# Swapping side chains in an antibody Fv against methionine-tRNA ligase

The target is methionine-tRNA ligase from Planctomycetota.

Target sequence: MSETTEVIQFEDFLKVKMRVGKVLEAHDHPNADKLIVLKVDLGNEQRQICAGLRGHYQADALVGRNIVVVTNLAPRMMRGQESNGMLLAASTADHTRVILLSPESDIPPGSPVS

Starting Fv, numbered sequentially along each chain: VH: DVQLQESGPSLVKPSQTLSLTCSVTGDSVENMQLSWIRKFPGNRLEYMGYVTQWGTVRYNPSLKSRISITRDTSKNQYYLDLNSVTTEDTATYYCANLLYDYWGQGTLVTVSA VL: DIVLTQSPATLSVTPGNSVSLSCRASQSVYEEFHWYQQKSHESPRLLIKFADELESGIPSRFSGSGSGTDFTLSINSVETEDFGMYFCQQAYTVHFTFGGGTKLEIK

Here is the predicted structure of the unmutated complex.
């Protein structure tokens, strides 16, 4: 058996906290060609998240969608806009397609993901 | 044409609260991320914190127990309160929007008995 | 927090000569990094944003380079108006930090 990637324990996975978010607002990032800025409802709070969706989604088409958010990343700035969390997306190896991960059916904002 | 202007006392006694106002014209405080920065004697800059356009605040951890940044959207102002000041808090205080490089002119606050 | 170490602390130069100012970050800040100038009795002024992007209205003799942890501000053919303090700033974390500054002075 070849082991070329670090194996994590279940306890390591549990450190990553994920919740369903609902996109309330979205607009193109003013200073980054690849980013969209989202206002996301997580049930008990709202957050701004910057995501590499520009060119793959139109910002206004994101409003009302459910997304999966990693909620316990340290907030950071992305070209002058705060990003507090990270949404999950799948992409092809060449990054020509980027597809959001989302719940298959509607579910309340803030629902835990495991 | 955005302008920022600091106002408040130039002298504060130790152990008191330093309170400053930044008045904003040319755009609403609700559209801006607004920061407080100070410059100590000897030209060292310290970032103090910001309030986002959404009202969320982020504070410098070294000041977290003493600092409060708030805003009043009806007056188009935002505020700095720094509690329990010492002479080491003597500095020129700036309000700023760092994203667009808008700065007030700065106000010197001296903490002295 | 991310510590920015600027060097040298003071740089003496004859007008017309070129200089480089260094700033090193204690961990990677990618390109979320800015350079400011502050002259006596003035507020800071942004020179270079995002490591290498010249701010509008800043003379082209200013340039920035680097990414990650090592950054350089270059001034080609220093003019008398360029003397003053220069600060680097990381804007990667929400807890922005500044370097200790480099004083550029006439030789």
């Amino acid at each position: 058996m070849s082991e070329t990637t670090e194996v994590i324990q279940f306890e390591d996975f549990l450190k990553v906290k994920m919740r369903v978010g609902k996109v309330l607002e979205a607009h193109d990032h003013p200073n980054a060609d690849k980013l969209i800025v989202l206002k996301v409802d997580l049930g008990n709070e709202q957050r701004q998240i910057c995501a590499g969706l520009r060119g793959h989604y139109q910002a206004d088409a994101l409003v009302g969608r459910n997304i999966v958010v990693v909620t316990n990343l340290a907030p950071r700035m992305m070209r002058g806009q705060e990003s507090n969390g990270m949404l999950l997306a799948a992409s092809t190896a060449d990054h020509t397609r980027v597809i959001l991960l989302s719940p298959e059916s509607d579910i309340p904002p803030g629902s835990p993901v495991s | 044409d955005v302008q920022l202007q600091e106002s408040g006392p130039s002298l504060v006694k130790p152990s008191q609260t330093l309170s400053l106002t930044c008045s904003v014209t040319g755009d609403s405080v609700e559209n801006m991320q607004l920061s407080w920065i100070r410059k100590f004697p000897g030209n060292r800059l310290e970032y103090m914190g910001y309030v986002t356009q959404w009202g969320t605040v982020r504070y410098n951890p070294s000041l977290k127990s003493r600092i409060s940044i708030t805003r009043d959207t009806s007056k188009n102002q935002y505020y700095l309160d720094l509690n329990s000041v010492t002479t080491e808090d003597t500095a020129t205080y700036y309000c700023a929007n760092l994203l667009y490089d808008y700065w007030g002119q700065g106000t010197l606050v001296t903490v002295s008995a | 927090d991310i510590v920015l170490t600027q060097s040298p602390a003071t740089l003496s130069v004859t007008p017309g000569n070129s200089v480089s100012l260094s700033c090193r970050a204690s961990q990677s800040v990618y390109e979320e990094f800015h350079w400011y100038q502050q002259k006596s009795h003035e507020s800071p002024r942004l020179l270079i944003k995002f490591a290498d992007e010249l701010e509008s209205g800043i003379p082209s003799r200013f340039s920035g380079s680097g990414s990650g942890t090592d950054f350089t501000l270059s001034i080609n053919s220093v003019e008398t108006e360029d003397f003053g303090m220069y600060f680097c700033q990381q804007a990667y974390t929400v807890h922005f930090t500044f370097g200790g500054g480099t004083k550029l002075e006439i030789k």

Every structure and binding effect here is computed, not measured.

## VL V94T

VL V94, in CDR-L3, rests against target P75, R76 and E82. Does threonine make a stronger binder, a weaker one, or neither?

Neither, by prediction, so the starting Fv remains the working design. Threonine keeps the same neighbours, probably because it shares valine's branched shape.

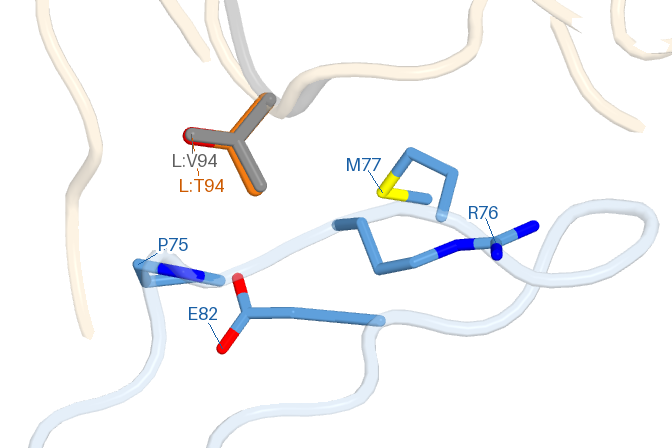
VL V94T beside target P75, R76, M77 and E82, with the old side chain gray, the new one orange and target residues blue. Only one of the repeated predictions is pictured each time, with dashes for its possible hydrogen bonds; the text counts only contacts that most of the models share.

## VL E32Y, A91K and F96I

VL E32 forms a salt bridge with target R76, lies against M78 and R79, and hydrogen-bonds to R79's backbone. VL A91 grazes target M77, and VL F96 packs against it. Do these swaps leave the target more firmly bound?

No, far less firmly in the prediction, and they are dropped. The new side chains cannot be placed reliably. Removing an acid and adding a lysine near the target's arginines is a plausible cause.

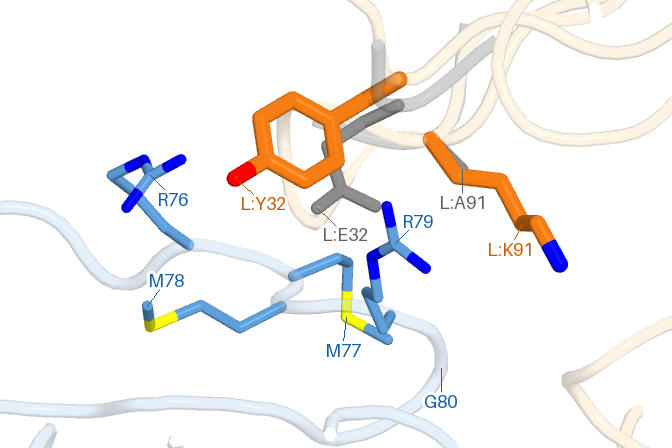
VL E32Y and A91K with target R76 through G80.

## VH Q33L and VL Y30E

VH Q33 brushes target M77 and E82, while VL Y30 has no lasting contact. What's the binding verdict on this pair?

Favorable: predicted binding is stronger, and both swaps enter the working design. VL E30 forms a salt bridge with target R76, VH L33 makes only glancing contacts, and VL V94 gains packing against target M77. The charge pair is the likeliest explanation, though the swaps arrive together.

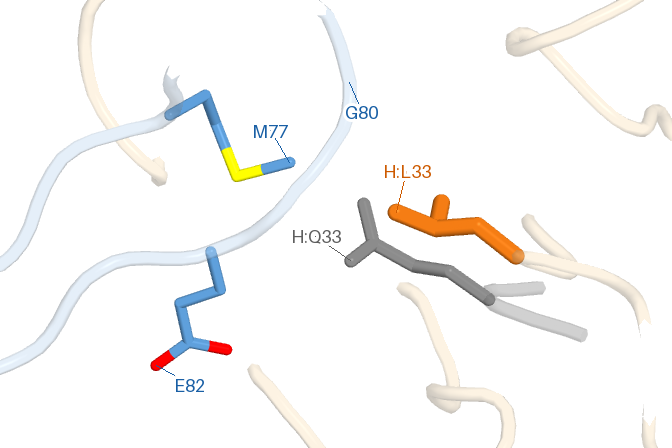
VH Q33L with target M77, G80 and E82.

## VH L33I and VL Y92I

VH L33 skims target M77 and G80. VL Y92 leans on target R76 and shares a backbone hydrogen bond with M77. How do two isoleucines affect complex formation?

They are predicted to leave it about the same, and neither is kept. VL I92 preserves both interactions, as might be expected when the hydrogen bond needs no particular side chain. VH I33 stays peripheral, and VH L98 gains contact with target M77 and G80.

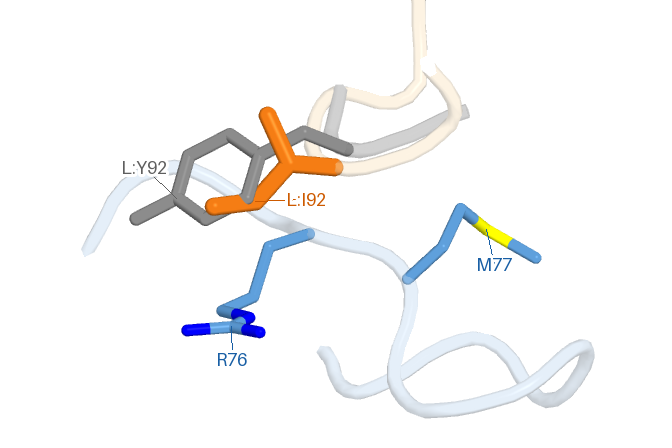
VL Y92I with target R76 and M77.

## VH W54Q and VL Y92W

VH W54, in CDR-H2, covers target K39 and Q48 and hydrogen-bonds to the latter. VL Y92 meets target R76 and M77. What affinity change is expected?

None to speak of in the model, so the working design stands. VH Q54 only grazes target Q48 and Q81, while VL W92 keeps the tyrosine's contacts. VL E30 loses its salt bridge, but VH Y50 settles against target M77, perhaps offsetting the losses.

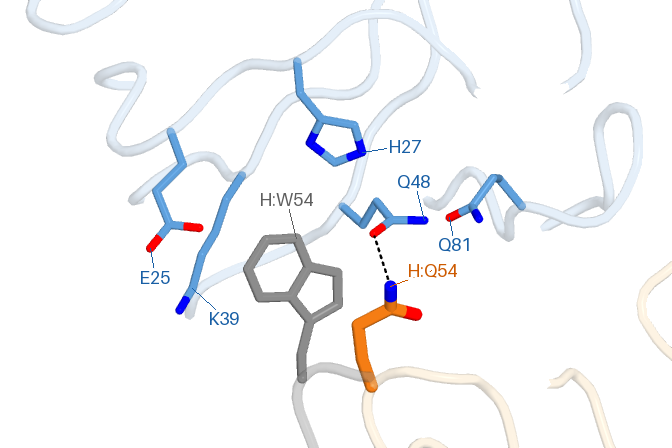
VH W54Q with target E25, H27, K39, Q48 and Q81.

## VH L33Y and VL F50I

VH L33 sits loosely by target M77 and G80, and VL F50, in CDR-L2, lies against target R79. Are these swaps deleterious to binding?

Yes, they are predicted to be, and both are discarded. VH Y33 hydrogen-bonds to target Q48 and the E82 backbone and packs against M77 and E82, while VL I50 still reaches target R79. These contacts don't explain the decline. The arginine may prefer an aromatic face, or the tyrosine may crowd its site.

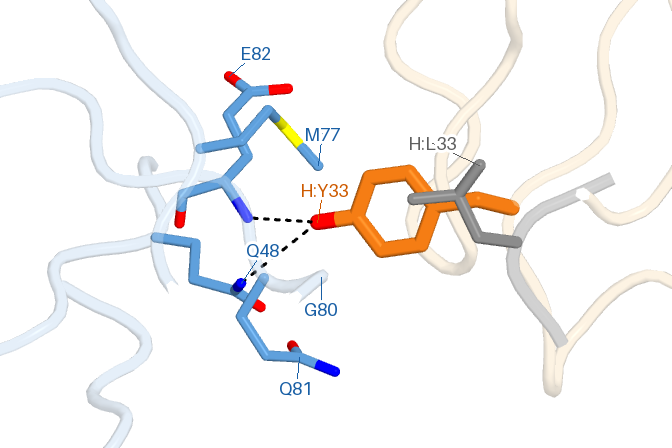
VH L33Y with target Q48, M77, G80, Q81 and E82.

## VL F50W and F96M

These two phenylalanines contact target R79 and M77, respectively. Which bin does this trial belong in: stronger binder, weaker binder or no change?

Stronger binder, by prediction, and both swaps carry forward. VL W50 spans target N31 as well as R79. VL M96 touches target M77 only lightly, and VL E32 loses its packing against target R79. Tryptophan's broader ring may supply the gain, but neither swap is tested alone.

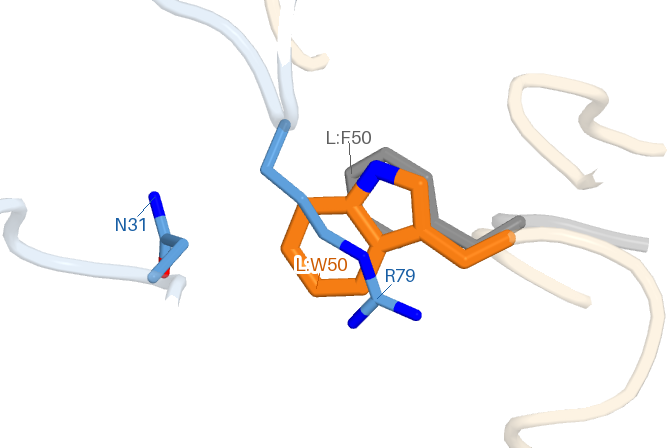
VL F50W with target N31 and R79.

## VH W54N, VL W50D and VL Y92W

VH W54 rests on target K39 and Q48, VL W50 on target N31 and R79, and VL Y92 on target R76. Is the target held more firmly after these swaps?

No, the modelled hold is far weaker, and none is kept. VL D50 makes a salt bridge with target R79 but misses N31, VH N54 scarcely reaches its neighbours, and VL W92 retains the old contacts. VL E30 and E32 both lose their bridges to target R76. Those losses and the missing rings probably outweigh new packing around target M77 and E82.

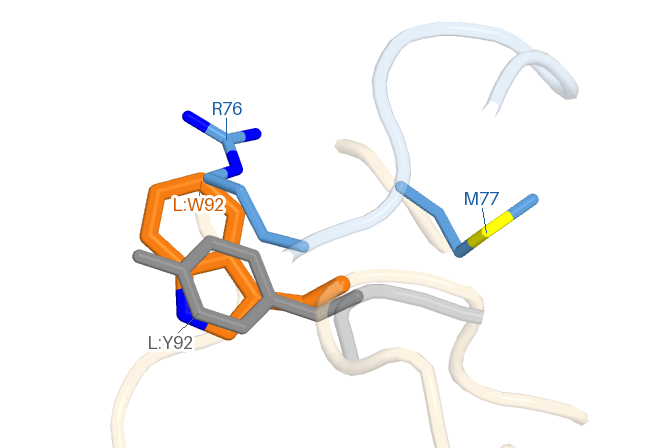
VL Y92W with target R76 and M77.

## VH L99N and VL V94P

VH L99, in CDR-H3, sits against target G80, and VL V94 against target P75, R76 and M77. What's the verdict here?

Indifferent: predicted binding hardly moves, and the working design is unchanged. VH N99 still meets target G80. VL P94 packs only against target P75, while VL M96 closes on target M77, which may even out the exchange.

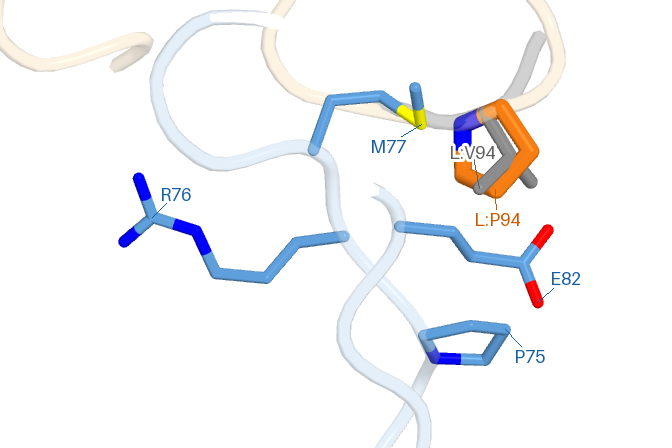
VL V94P with target P75, R76, M77 and E82.

## VH L33Q and L99N

VH L33 now brushes target G80 and Q81, and VH L99 rests on that same glycine. What happens to complex formation with an amide at each position?

It is predicted to be essentially unaffected, so both leucines stay. VH Q33 hydrogen-bonds to the backbone of target G80 and packs against Q81, VH N99 makes only faint contacts, and VL M96 again meets target M77. The hydrogen bond may merely repay the cost of taking a polar group out of water.

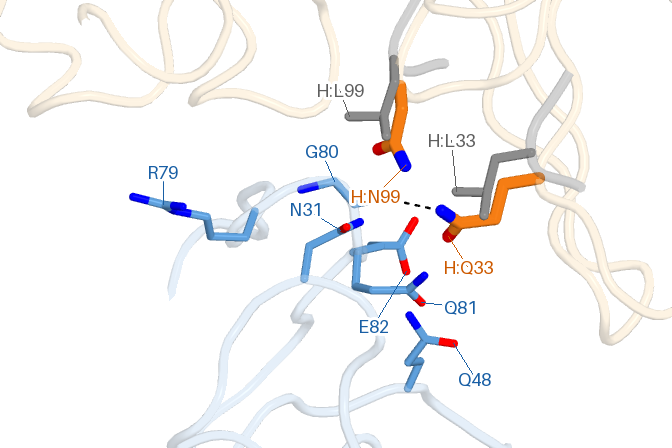
VH L33Q and L99N with target N31, Q48 and R79 through E82.

## VH L33Q and D101E

VH L33 lies at the edge of target G80 and Q81, whereas VH D101 has no stable partner on the target. How is affinity expected to change?

Hardly at all in the prediction, and neither swap is adopted. The bond from VH Q33 to target G80 recurs, as does the VL M96 packing. VH E101 keeps the same charge and stays out of contact, so it probably changes little.

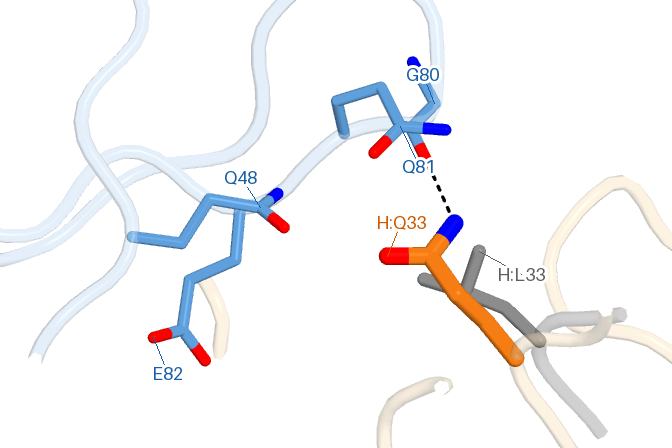
VH L33Q with target Q48, G80, Q81 and E82.

## VL E32N, A91S and Y92R

VL E32 engages target R76, M78 and the R79 backbone. VL A91 skims target M77, and VL Y92 contacts target R76 and the M77 backbone. Does this trio harm binding?

Yes, severely by prediction, and it is dropped. The model gives no trustworthy placement for the new residues. As in the VL E32Y trial, an acid disappears and a positive charge arrives near the target's arginines, so repulsion is a reasonable suspect.

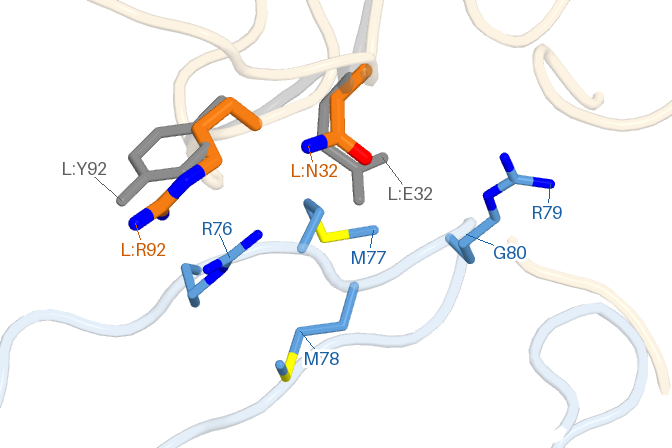
VL E32N and Y92R with target R76 through G80.

## VH L99N, VH Y100G and VL V94P

VH L99 contacts target G80, VH Y100 has no steady contact, and VL V94 lies along target P75 to M77. Stronger binder, weaker binder or no change?

A stronger binder is predicted, and all three swaps join the working design. VL P94 packs against target P75 and R76, and VH N99 grazes target N31 and G80. VH L98 gains packing with target G80, and VL M96 with target M77.

The other two swaps are neutral without VH Y100G, so it makes the difference in this combination. The glycine has no steady target contact itself, but may let CDR-H3 settle into a better shape.

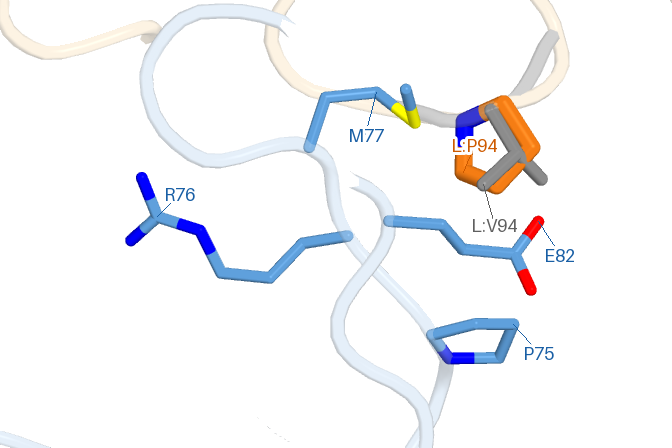
VL V94P with target P75, R76, M77 and E82.

## VH W54D and VL W50Q

VH W54 lies across target E25 and K39 and hydrogen-bonds to Q48, while VL W50 covers target N31 and R79. Do smaller polar residues grip the target more firmly?

No, less firmly in the model, so both tryptophans stay. VH D54 only just reaches target K39, and VL Q50 keeps target R79 but loses N31. Reduced packing surface is the likely cost.

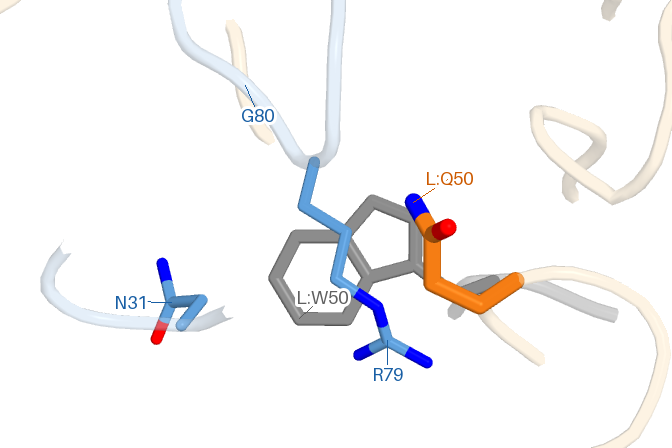
VL W50Q with target N31, R79 and G80.

## VL E30Q and Y92D

VL E30 forms a salt bridge with target R76, which VL Y92 both packs against and hydrogen-bonds to. What's the verdict on moving the negative charge?

Unfavorable: predicted binding weakens, and the swaps are set aside. VL D92 keeps the backbone bond to target M77 and bridges to R76, but VL Q30 hardly touches that arginine and VL E32 loses its bridge too. The placement of the acids appears to matter more than net charge.

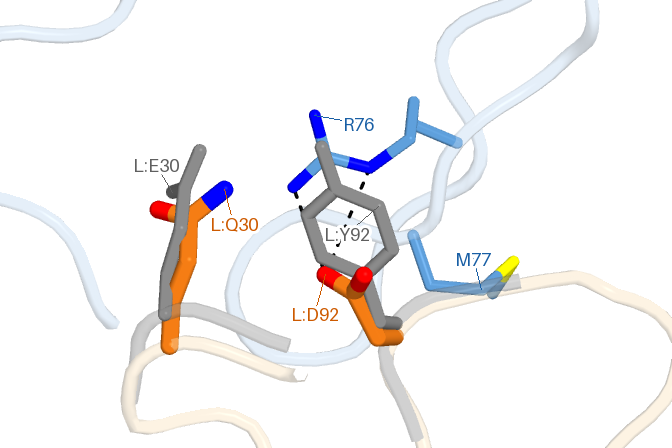
VL Y92D and E30Q with target R76 and M77.

## VH E30K and L33Q

Both positions are in CDR-H1, where VH E30 makes no lasting contact and VH L33 brushes target G80 and Q81. How does complex formation respond?

It is predicted to be favored, and both swaps are kept. VH Q33 bonds to the backbone of target G80, while VH K30 finds no steady partner. VH Q53 gains a hydrogen bond to target H27. VH W54 packs against that histidine and shifts its hydrogen bond from target Q48 to E25.

Earlier pairings with VH L33Q are neutral, which hints that the charge reversal helps indirectly, although the working design has changed since then.

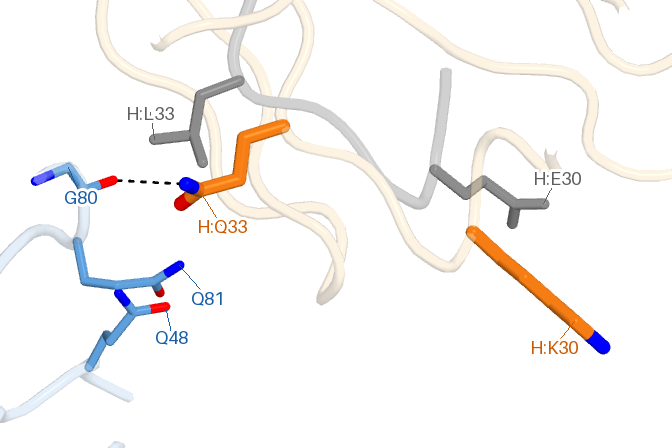
VH L33Q and E30K with target Q48, G80 and Q81.

## VH V57I

VH V57, in CDR-H2, has no consistent contact with the target. What is the expected affinity change from adding one carbon?

A predicted increase, and the swap is kept. VH I57 also stays off the target, and VL P94 loses its packing against target M77, so contacts don't explain the gain. Isoleucine may better support the loop carrying VH W54 and R58.

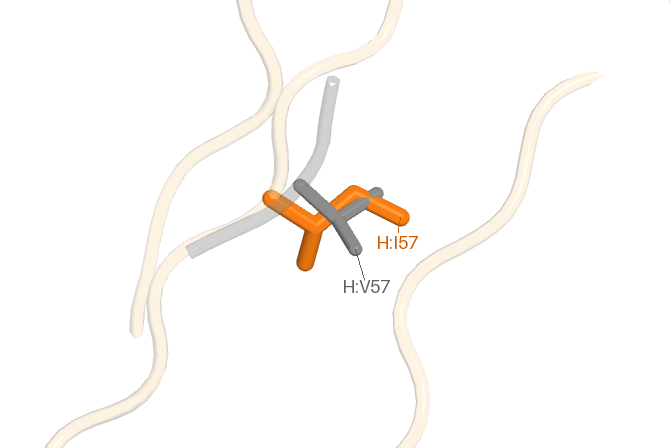
VH V57I, with no target residue near enough to draw.

## The resulting design

The working design with VH V57I is the best overall, with a confidently modelled interface and far better predicted binding than the start. It carries VH E30K, V57I, L99N and Y100G, plus VL Y30E, F50W, V94P and F96M. VH position 33 is back to glutamine.

Final sequence: VH: DVQLQESGPSLVKPSQTLSLTCSVTGDSVKNMQLSWIRKFPGNRLEYMGYVTQWGTIRYNPSLKSRISITRDTSKNQYYLDLNSVTTEDTATYYCANLNGDYWGQGTLVTVSA VL: DIVLTQSPATLSVTPGNSVSLSCRASQSVEEEFHWYQQKSHESPRLLIKWADELESGIPSRFSGSGSGTDFTLSINSVETEDFGMYFCQQAYTPHMTFGGGTKLEIK

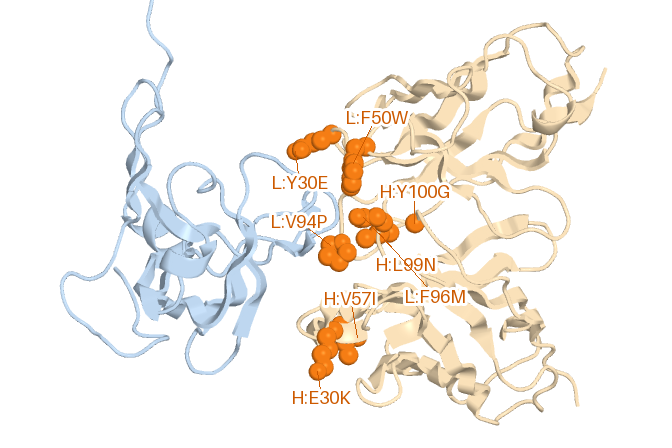
The whole final complex, with the target pale blue, the binder pale orange and side chains that differ from the start as orange spheres.

## What this target wants from a binder

The predictions favor well-placed acids facing the target's arginines: VL E30 and E32 for target R76, and VL E53 for target R79. In the opposite polarity, VH R58 pairs with target E82, helped by a hydrogen bond from VH Y50. No trial varies those last three binder residues.

They also favor broad aromatic rings, with VL W50 over target N31 and R79, and VH W54 over the target strands bearing E25, H27, V37 to K39 and Q48. Glutamine at VH 54 is tolerated in one pairing. Nonpolar VH L98 and VL M96 flank target M77, while VH Q33 and VL Y92 bond to the target's backbone. VL 92 accepts other bulky nonpolar residues, and VL 94 accepts valine, threonine or proline. Away from direct contact, glycine at VH 100 and isoleucine at VH 57 are preferred.

The predictions disfavor combinations that replace VL E32 while adding positive charge at VL 91 or 92, remove the ring at VL 50, or trade the established bridges to target R76 for a new one.